A tryptophan on a helix, set among many acidic side chains, is the most distinctive residue of this site on the DUF3144 domain-containing protein from Simiduia. The binder is a nanobody (VHH). All structures and binding effects described here are predicted by computation, and none is measured in a laboratory.

Target sequence: MAQTNDDAFWQLVEQFIERANDAPESLELTEVGGALMVAASRFNAYALAASSIDKASFKDDRDGLLKDYVNQFRSLLADDLEDYANHYKTLIGNTDEAGDA

Starting nanobody sequence: QWQLVESGGGLVQAGGSLRLSCTASGFDFSSNFYAWYRQTAGNEREWVAFILGNIFPSYAKSVKGRFTISRDNAKNTVYLQMNSLKPEDTAVYYCATRSLLPSADRDKHWGQGTPVTVSS

Backbone model:
């Protein structure tokens, strides 16, 4: 069965999350989240630069590119945090230990 | 109720342009992923483009350079600007969406479609 590009995109998102879940046990959850943030910054800076016509265009566009990226991520994280707040038991689970363990 | 309404289709001469719109209602527009598909008679729906925010649009090879996907969150609308149209672009065009939210299912939701005919 042929996979559409939006299906491939979603599968890749899940694979990144799975890789984060497989991170070394010596790293805390927030450290794993930090690693994801640094990786996303580096890869997306490369992707935005590589898709620019030339150096001059990239330099002229940098402030706009940064603003758009930050706003997009802010929107995604804000929505995800709200969703976790509204569906906490479903997403985190129903354990006797309410705090982190 | 989830609703996607496509508009802007019609009859156009080869080499011409059309802009399709997909207006969303009944759900949070900003927390969803959007794509355009098209379908000719007797065939499966063919992916055309998708967009996540304004940063990384993606296009099928057959339309790259001619079509531009964009979105306007204030209007709850996704656009497909179609330039340099060819008879091969004749199809019914569908808008599709999936939720980005952790709690939501990953089911794809479709509009009703807008027909585009490109005559030679």
């Amino acid at each position: 069965m042929a996979q559409t590009n939006d299906d491939a995109f979603w599968q890749l998102v899940e694979q990144f999350i799975e890789r984060a879940n497989d991170a070394p046990e010596s790293l805390e959850l927030t450290e794993v989240g930090g690693a994801l943030m640094v990786a996303a910054s580096r890869f997306n800076a490369y992707a935005l630069a590589a898709s620019s016509i030339d150096k001059a265009s990239f330099k002229d566009d940098r402030d706009g590119l940064l603003k758009d990226y930050v706003n997009q991520f802010r929107s995604l994280l804000a929505d995800d945090l709200e969703d976790y707040a509204n569906h906490y038991k479903t997403l985190i689970g129903n354990t006797d230990e309410a705090g982190d363990a | 109720q989830w609703q996607l309404v496509e508009s802007g289709g019609g009859l156009v001469q080869a080499g011409g342009s059309l802009r399709l719109s997909c207006t969303a209602s009944g759900f949070d527009f900003s927390s969803n992923f959007y794509a355009w598909y098209r379908q000719t008679a007797g065939n499966e729906r063919e992916w055309v483009a998708f967009i996540l925010g304004n940063i990384f649009p993606s296009y099928a090879k057959s339309v790259k350079g001619r079509f531009t996907i964009s979105r306007d969150n204030a209007k709850n609308t996704v656009y497909l600007q179609m330039n340099s149209l060819k008879p091969e672009d004749t199809a019914v065009y569908y808008c599709a969406t999936r939720s980005l939210l952790p709690s939501a299912d990953r089911d794809k939701h479709w509009g009703q479609g807008t027909p585009v005919t490109v005559s030679s």

Numbering is sequential along each chain and follows no antibody scheme. In the starting model, that tryptophan, target W10, meets nanobody F33, R98, L100 and R106. Nanobody Y37, W47 and F50 cover target N5, D6 and F9, while CDR3 residues 101 to 103 lie around target D83. Every substitution is in the nanobody, and each design is made from and compared with the reference, the best design so far.

The first design combines F50S in CDR2 with R106Y in CDR3. F50 rests on target N5, D6 and F9, and R106 on target W10. The pair is expected to hurt greatly. No reliable binding arrangement emerges, possibly because serine leaves a gap where the ring sat, although R106Y may share the blame.

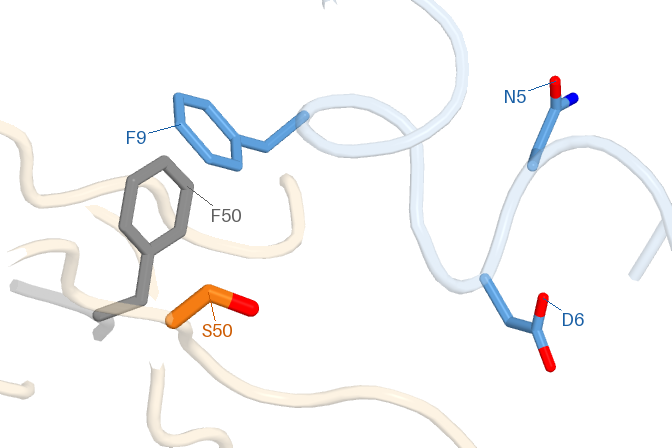
F50S beside target N5, D6 and F9, with the old side chain in gray, the new one in orange and target residues in blue. The close-ups each come from a single predicted structure, whose polar contacts are dashed; the text goes by what most predictions agree on, which may be fewer bonds.

The next design carries S31K, at a CDR1 serine that grazes target D79, and R106K, at the arginine against target W10. These substitutions are expected to help, and the design becomes the reference. K31 lies along D79 and forms a salt bridge with target E82, while K106 trades W10 for a salt bridge with target E14. The new charge pairs plausibly outweigh a lost bridge between nanobody R98 and target D7.

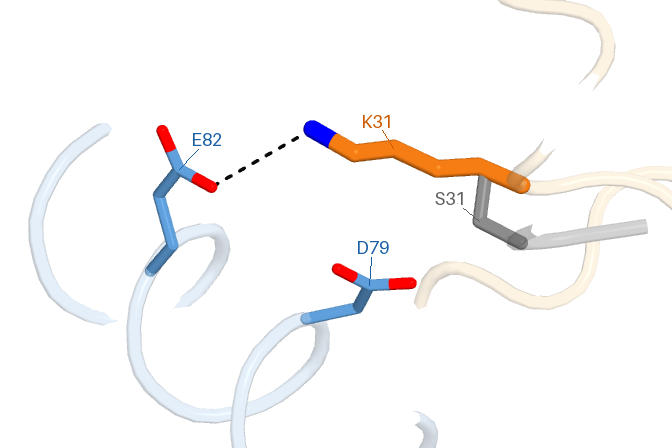
S31K with target D79 and E82.

D28T in CDR1 and D105P in CDR3 replace aspartates that have no persistent target contact in the reference. The change is expected to hurt severely. Neither new residue engages the target, and nanobody I55 and F56 lose their packing on target Q72 and Y69, respectively. Proline may distort CDR3, but the local contacts do not explain these losses.

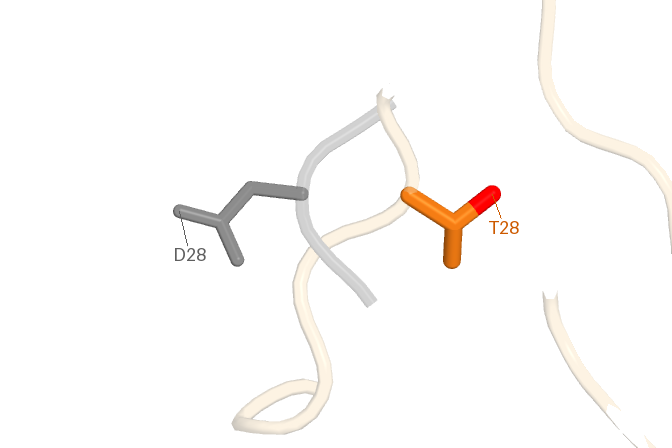
D28T, with no target residue near enough to draw.

F50R, K106Y and K108N alter the ring over target N5, D6 and F9, the lysine paired with target E14, and the CDR3 lysine paired with target D6 and D7. Together they are expected to hurt. R50 still touches F9 and gains a salt bridge with D7, but Y106 and N108 make no lasting contact, and CDR2 loses interactions with target Q72. The arginine probably cannot make up for the missing lysines and ring.

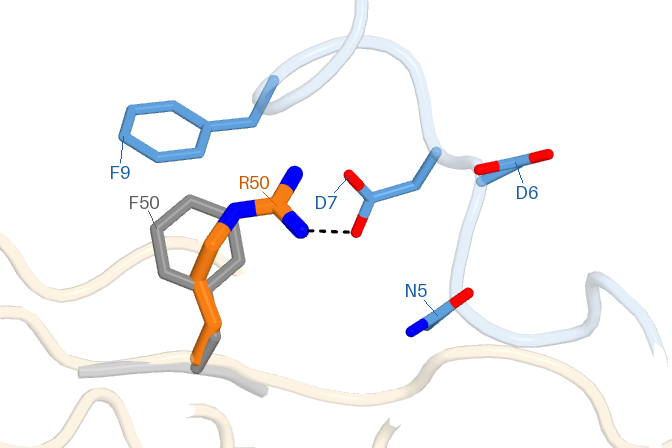
F50R among target N5, D6, D7 and F9.

Another design changes two CDR2 phenylalanines: F50N over target N5, D6 and F9, and F56Y against target Y69. It is expected to hurt by a wide margin. The complex cannot be modelled with confidence. F56Y only adds a hydroxyl, so exchanging the ring at 50 for a small amide seems the likelier cause.

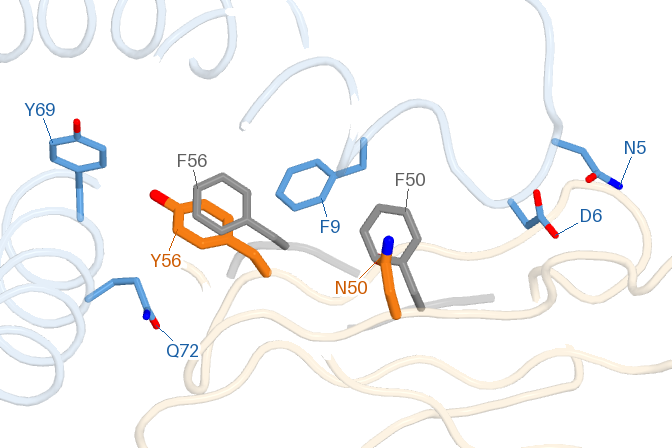
F56Y and F50N with target N5, D6, F9, Y69 and Q72.

F50L replaces the same ring, while R98L and L100Y replace CDR3 residues that lean on target W10. This combination is expected to hurt greatly and yields no dependable placement. Leucine may be a poor stand-in for a flat ring at 50, or the reshaped surface may no longer fit W10.

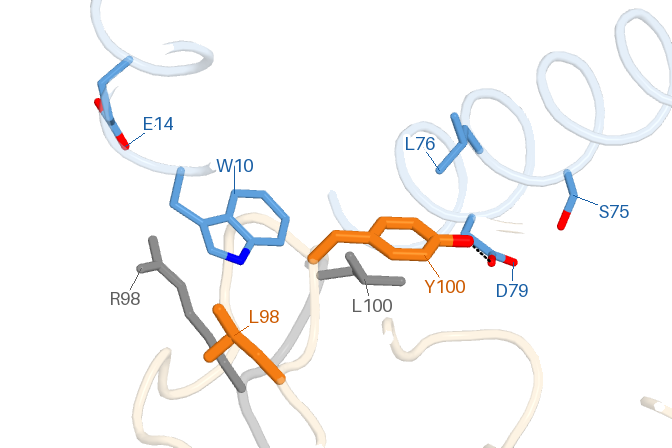
L100Y and R98L near target W10, E14, S75, L76 and D79.

F50V and L100D again change the residues over target F9 and W10, respectively. The two are expected to hurt badly. The nanobody's position is left uncertain. Valine is likely too short to fill the ring's space, and aspartate would put a charge against the tryptophan on an already acidic surface.

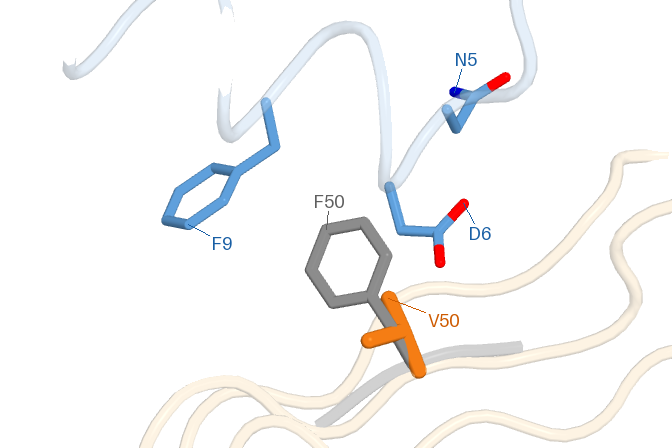
F50V laid onto the reference pose, with target N5, D6 and F9.

L52Y, G53P and S103H come together. In CDR2, L52 brushes target F9, Q72 and L76, and G53 brushes Q72. In CDR3, S103 hydrogen-bonds to target D83 through both backbone and side chain and sits against target H87 and L91. The set is expected to hurt greatly. With no credible complex to inspect, crowding by the larger rings and backbone strain from proline are both possible causes.

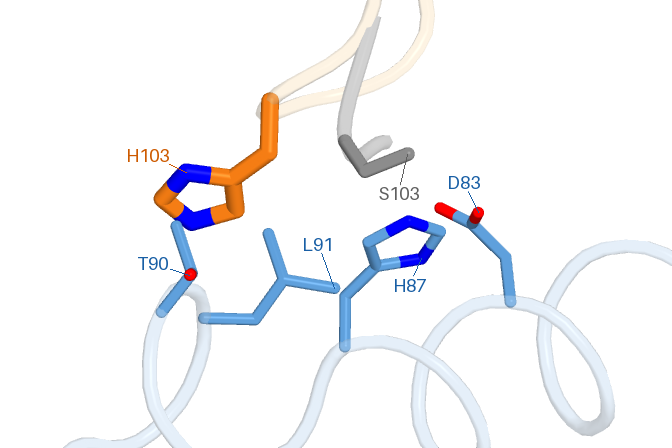
S103H laid onto the reference pose, with target D83, H87, T90 and L91.

I55L changes a CDR2 residue packed against target D68, Y69 and Q72, and P102L a CDR3 residue nestled among target D80, D83, Y84 and L91. The leucines are expected to hurt. L55 retains only D68. L102 keeps Y84 and L91 and gains a backbone hydrogen bond to D83, but stops packing against D80 and D83. Shape therefore seems to matter here beyond hydrophobicity.

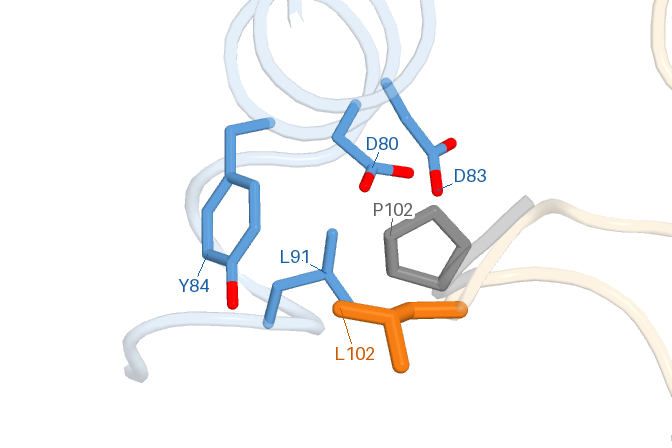
P102L with target D80, D83, Y84 and L91.

K31N replaces the lysine at target D79 and E82, and S103Q the serine bonded to target D83. This design is expected to hurt severely, and its binding geometry is unresolved. Asparagine cannot form the salt bridge, and glutamine may be too long for the space beside target H87 and L91.

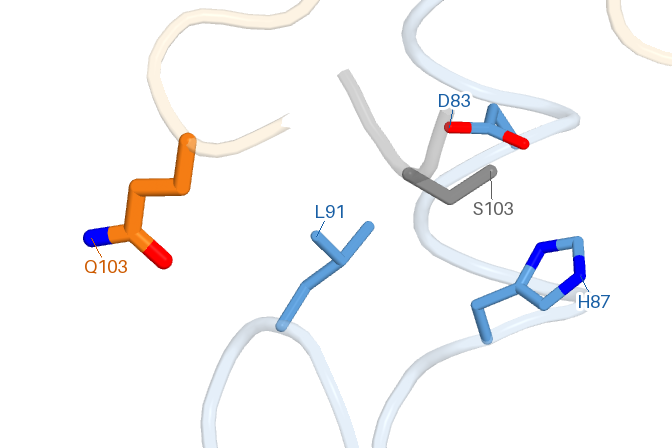
S103Q laid onto the reference pose, with target D83, H87 and L91.

N54E changes a CDR2 residue whose backbone hydrogen-bonds to target Q72, and K108G removes the side chain paired with target D6 and D7. The pair is expected to hurt. E54 only skims Q72, G108 has no stable contact, and nanobody Y37 and W47 lose their hold on target D6 and T4, respectively. Loosening around D6 is the likely cost.

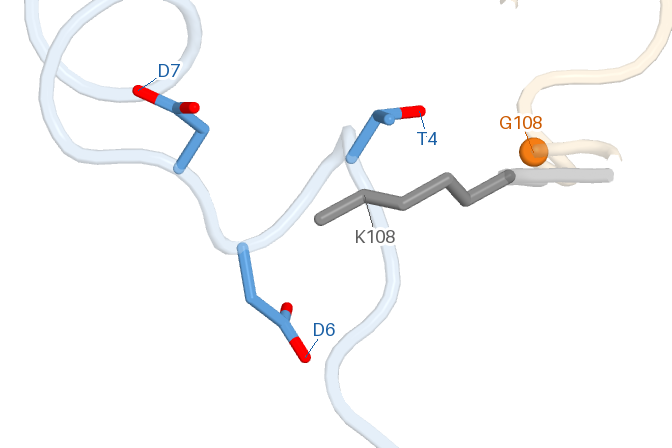
K108G with target T4, D6 and D7.

N54E, at the residue bonded to target Q72, is next paired with P57M, at a CDR2 proline with no regular target contact. This version is expected to help and becomes the reference. E54 keeps the backbone bond and M57 gains no partner, so the contacts leave the improvement unexplained. The result does suggest that K108G is the liability in the preceding design.

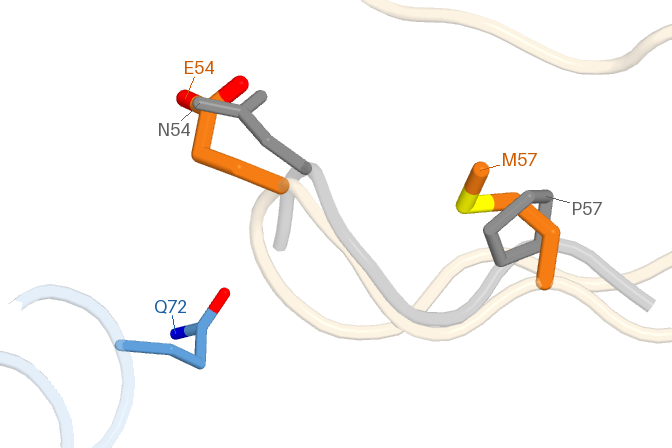
N54E and P57M with target Q72.

F50M, G53K and I55T all fall in CDR2, where F50 now covers target D6 and F9, G53 lightly touches target Q72, and I55 meets target D68, Y69 and Q72. They are expected to hurt greatly. No trustworthy arrangement results. Methionine lacks a flat ring, threonine offers less nonpolar surface, and lysine may not fit in place of glycine.

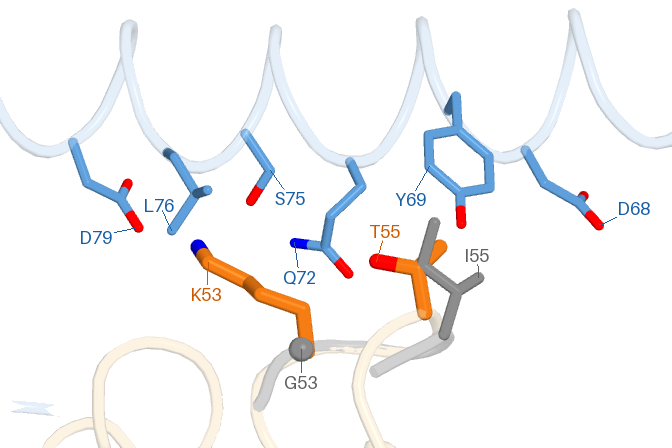
I55T and G53K laid onto the reference pose, with target D68, Y69, Q72, S75, L76 and D79.

K31R changes the lysine at target D79 and E82, E54N restores asparagine beside target Q72, and S58G removes a faint contact with target N5. The net effect is expected to hurt. Yet R31 forms salt bridges with both D79 and E82, N54 keeps the backbone bond, and nanobody S103 gains a hydrogen bond to target H87, while G58 makes no steady contact. These contacts do not account for the decline, which may reflect the loss of E54 or a more flexible backbone at 58.

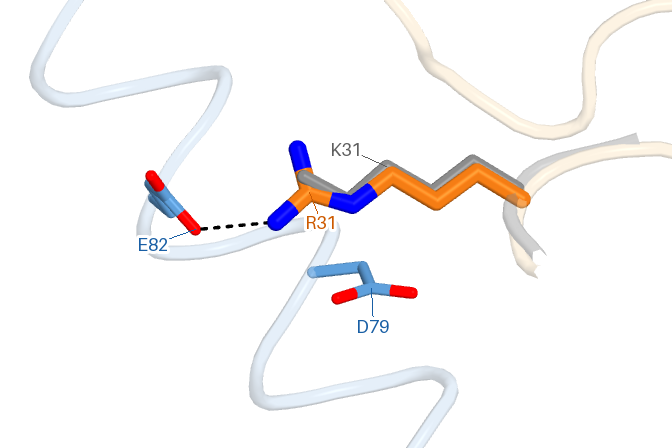
K31R with target D79 and E82.

G53P, F56S and K106Q replace the glycine near target Q72, the ring on target Y69 and Q72, and the lysine paired with target E14. The design is expected to hurt badly and has no well-defined docking. Lost aromatic packing, lost charge and a constrained CDR2 backbone could each contribute.

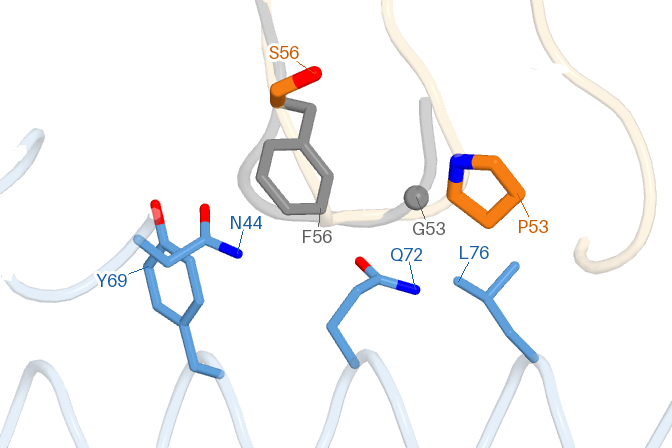
F56S and G53P laid onto the reference pose, with target N44, Y69, Q72 and L76.

S30T alters a CDR1 serine that just reaches target D79, and R98Y the arginine lying on target W10. These substitutions are expected to hurt. T30 makes no consistent contact, while Y98 still packs against W10. Arginine's positive charge may suit the acidic surroundings better, even without a direct salt bridge.

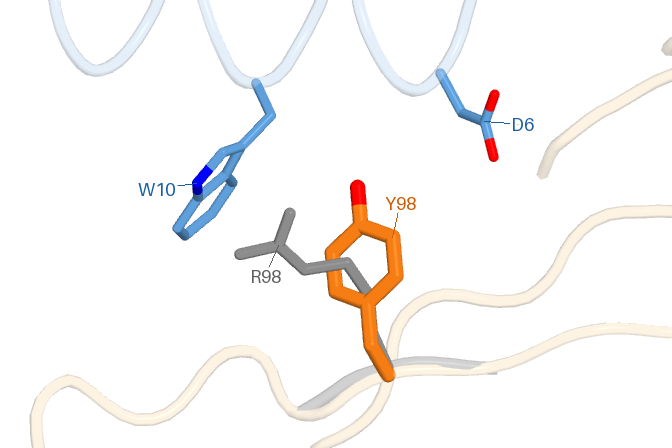
R98Y with target D6 and W10.

S30D and G53P change residues in marginal contact with target D79 and Q72, respectively. Together they are expected to hurt greatly. Both light contacts persist, but nanobody K31 loses its salt bridge with target E82. D30 may be repelled by the acidic helix, and proline may restrict a turn that needs glycine's freedom.

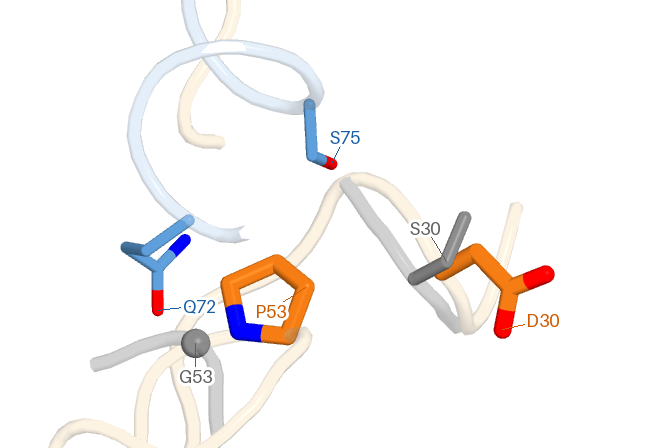
G53P and S30D with target Q72 and S75.

A35S, F50Y and D105G replace an alanine that scarcely reaches target D6, the ring over target D6 and F9, and an aspartate with no settled target contact. The combination is expected to help, making this design the reference. S35 hydrogen-bonds to D6, Y50 covers target N5 as well as D6 and F9, and G105 remains unengaged. Keeping the ring while adding a polar partner for D6 plausibly helps, as may shedding a negative charge, but no substitution is tested alone.

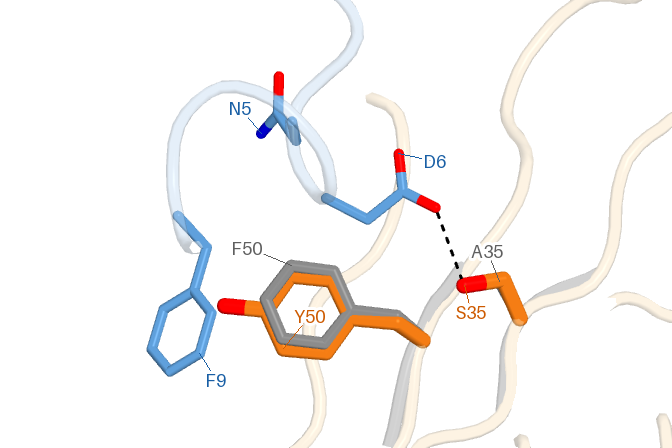
F50Y and A35S with target N5, D6 and F9.

This design is the best overall, carrying S31K, A35S, F50Y, N54E, P57M, D105G and R106K. Together these are expected to help greatly relative to the start, and the predicted interface is moderately confident.

Final nanobody sequence: QWQLVESGGGLVQAGGSLRLSCTASGFDFSKNFYSWYRQTAGNEREWVAYILGEIFMSYAKSVKGRFTISRDNAKNTVYLQMNSLKPEDTAVYYCATRSLLPSAGKDKHWGQGTPVTVSS

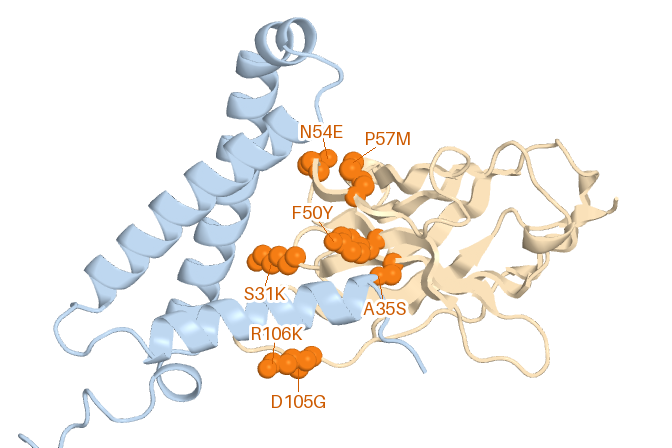
The whole final complex, with the target in pale blue, the nanobody in pale orange and side chains that differ from the start as orange spheres.

The predictions favor a binder that covers the target's aromatic residues and meets the surrounding acids with positive charge. Over target F9 and W10, this means F33, an aromatic ring at nanobody position 50, R98 and L100. Lysines at 31, 106 and 108 pair with target E82, E14 and the D6 and D7 patch, respectively, while the hydroxyls of nanobody S35 and Y37 suit D6. Nanobody I55 and F56 supply branched and aromatic packing around target Y69 and Q72, and compact P102 and S103 fit around target D83.

The predictions disfavor designs with a nonaromatic residue at nanobody position 50, neutral replacements for those lysines, aspartate at 30 or 100, a larger side chain at 103, a replacement for G53, or proline at 105. Because every design changes several residues at once, each of these preferences is an inference, and the ring at 50 has the most repeated support.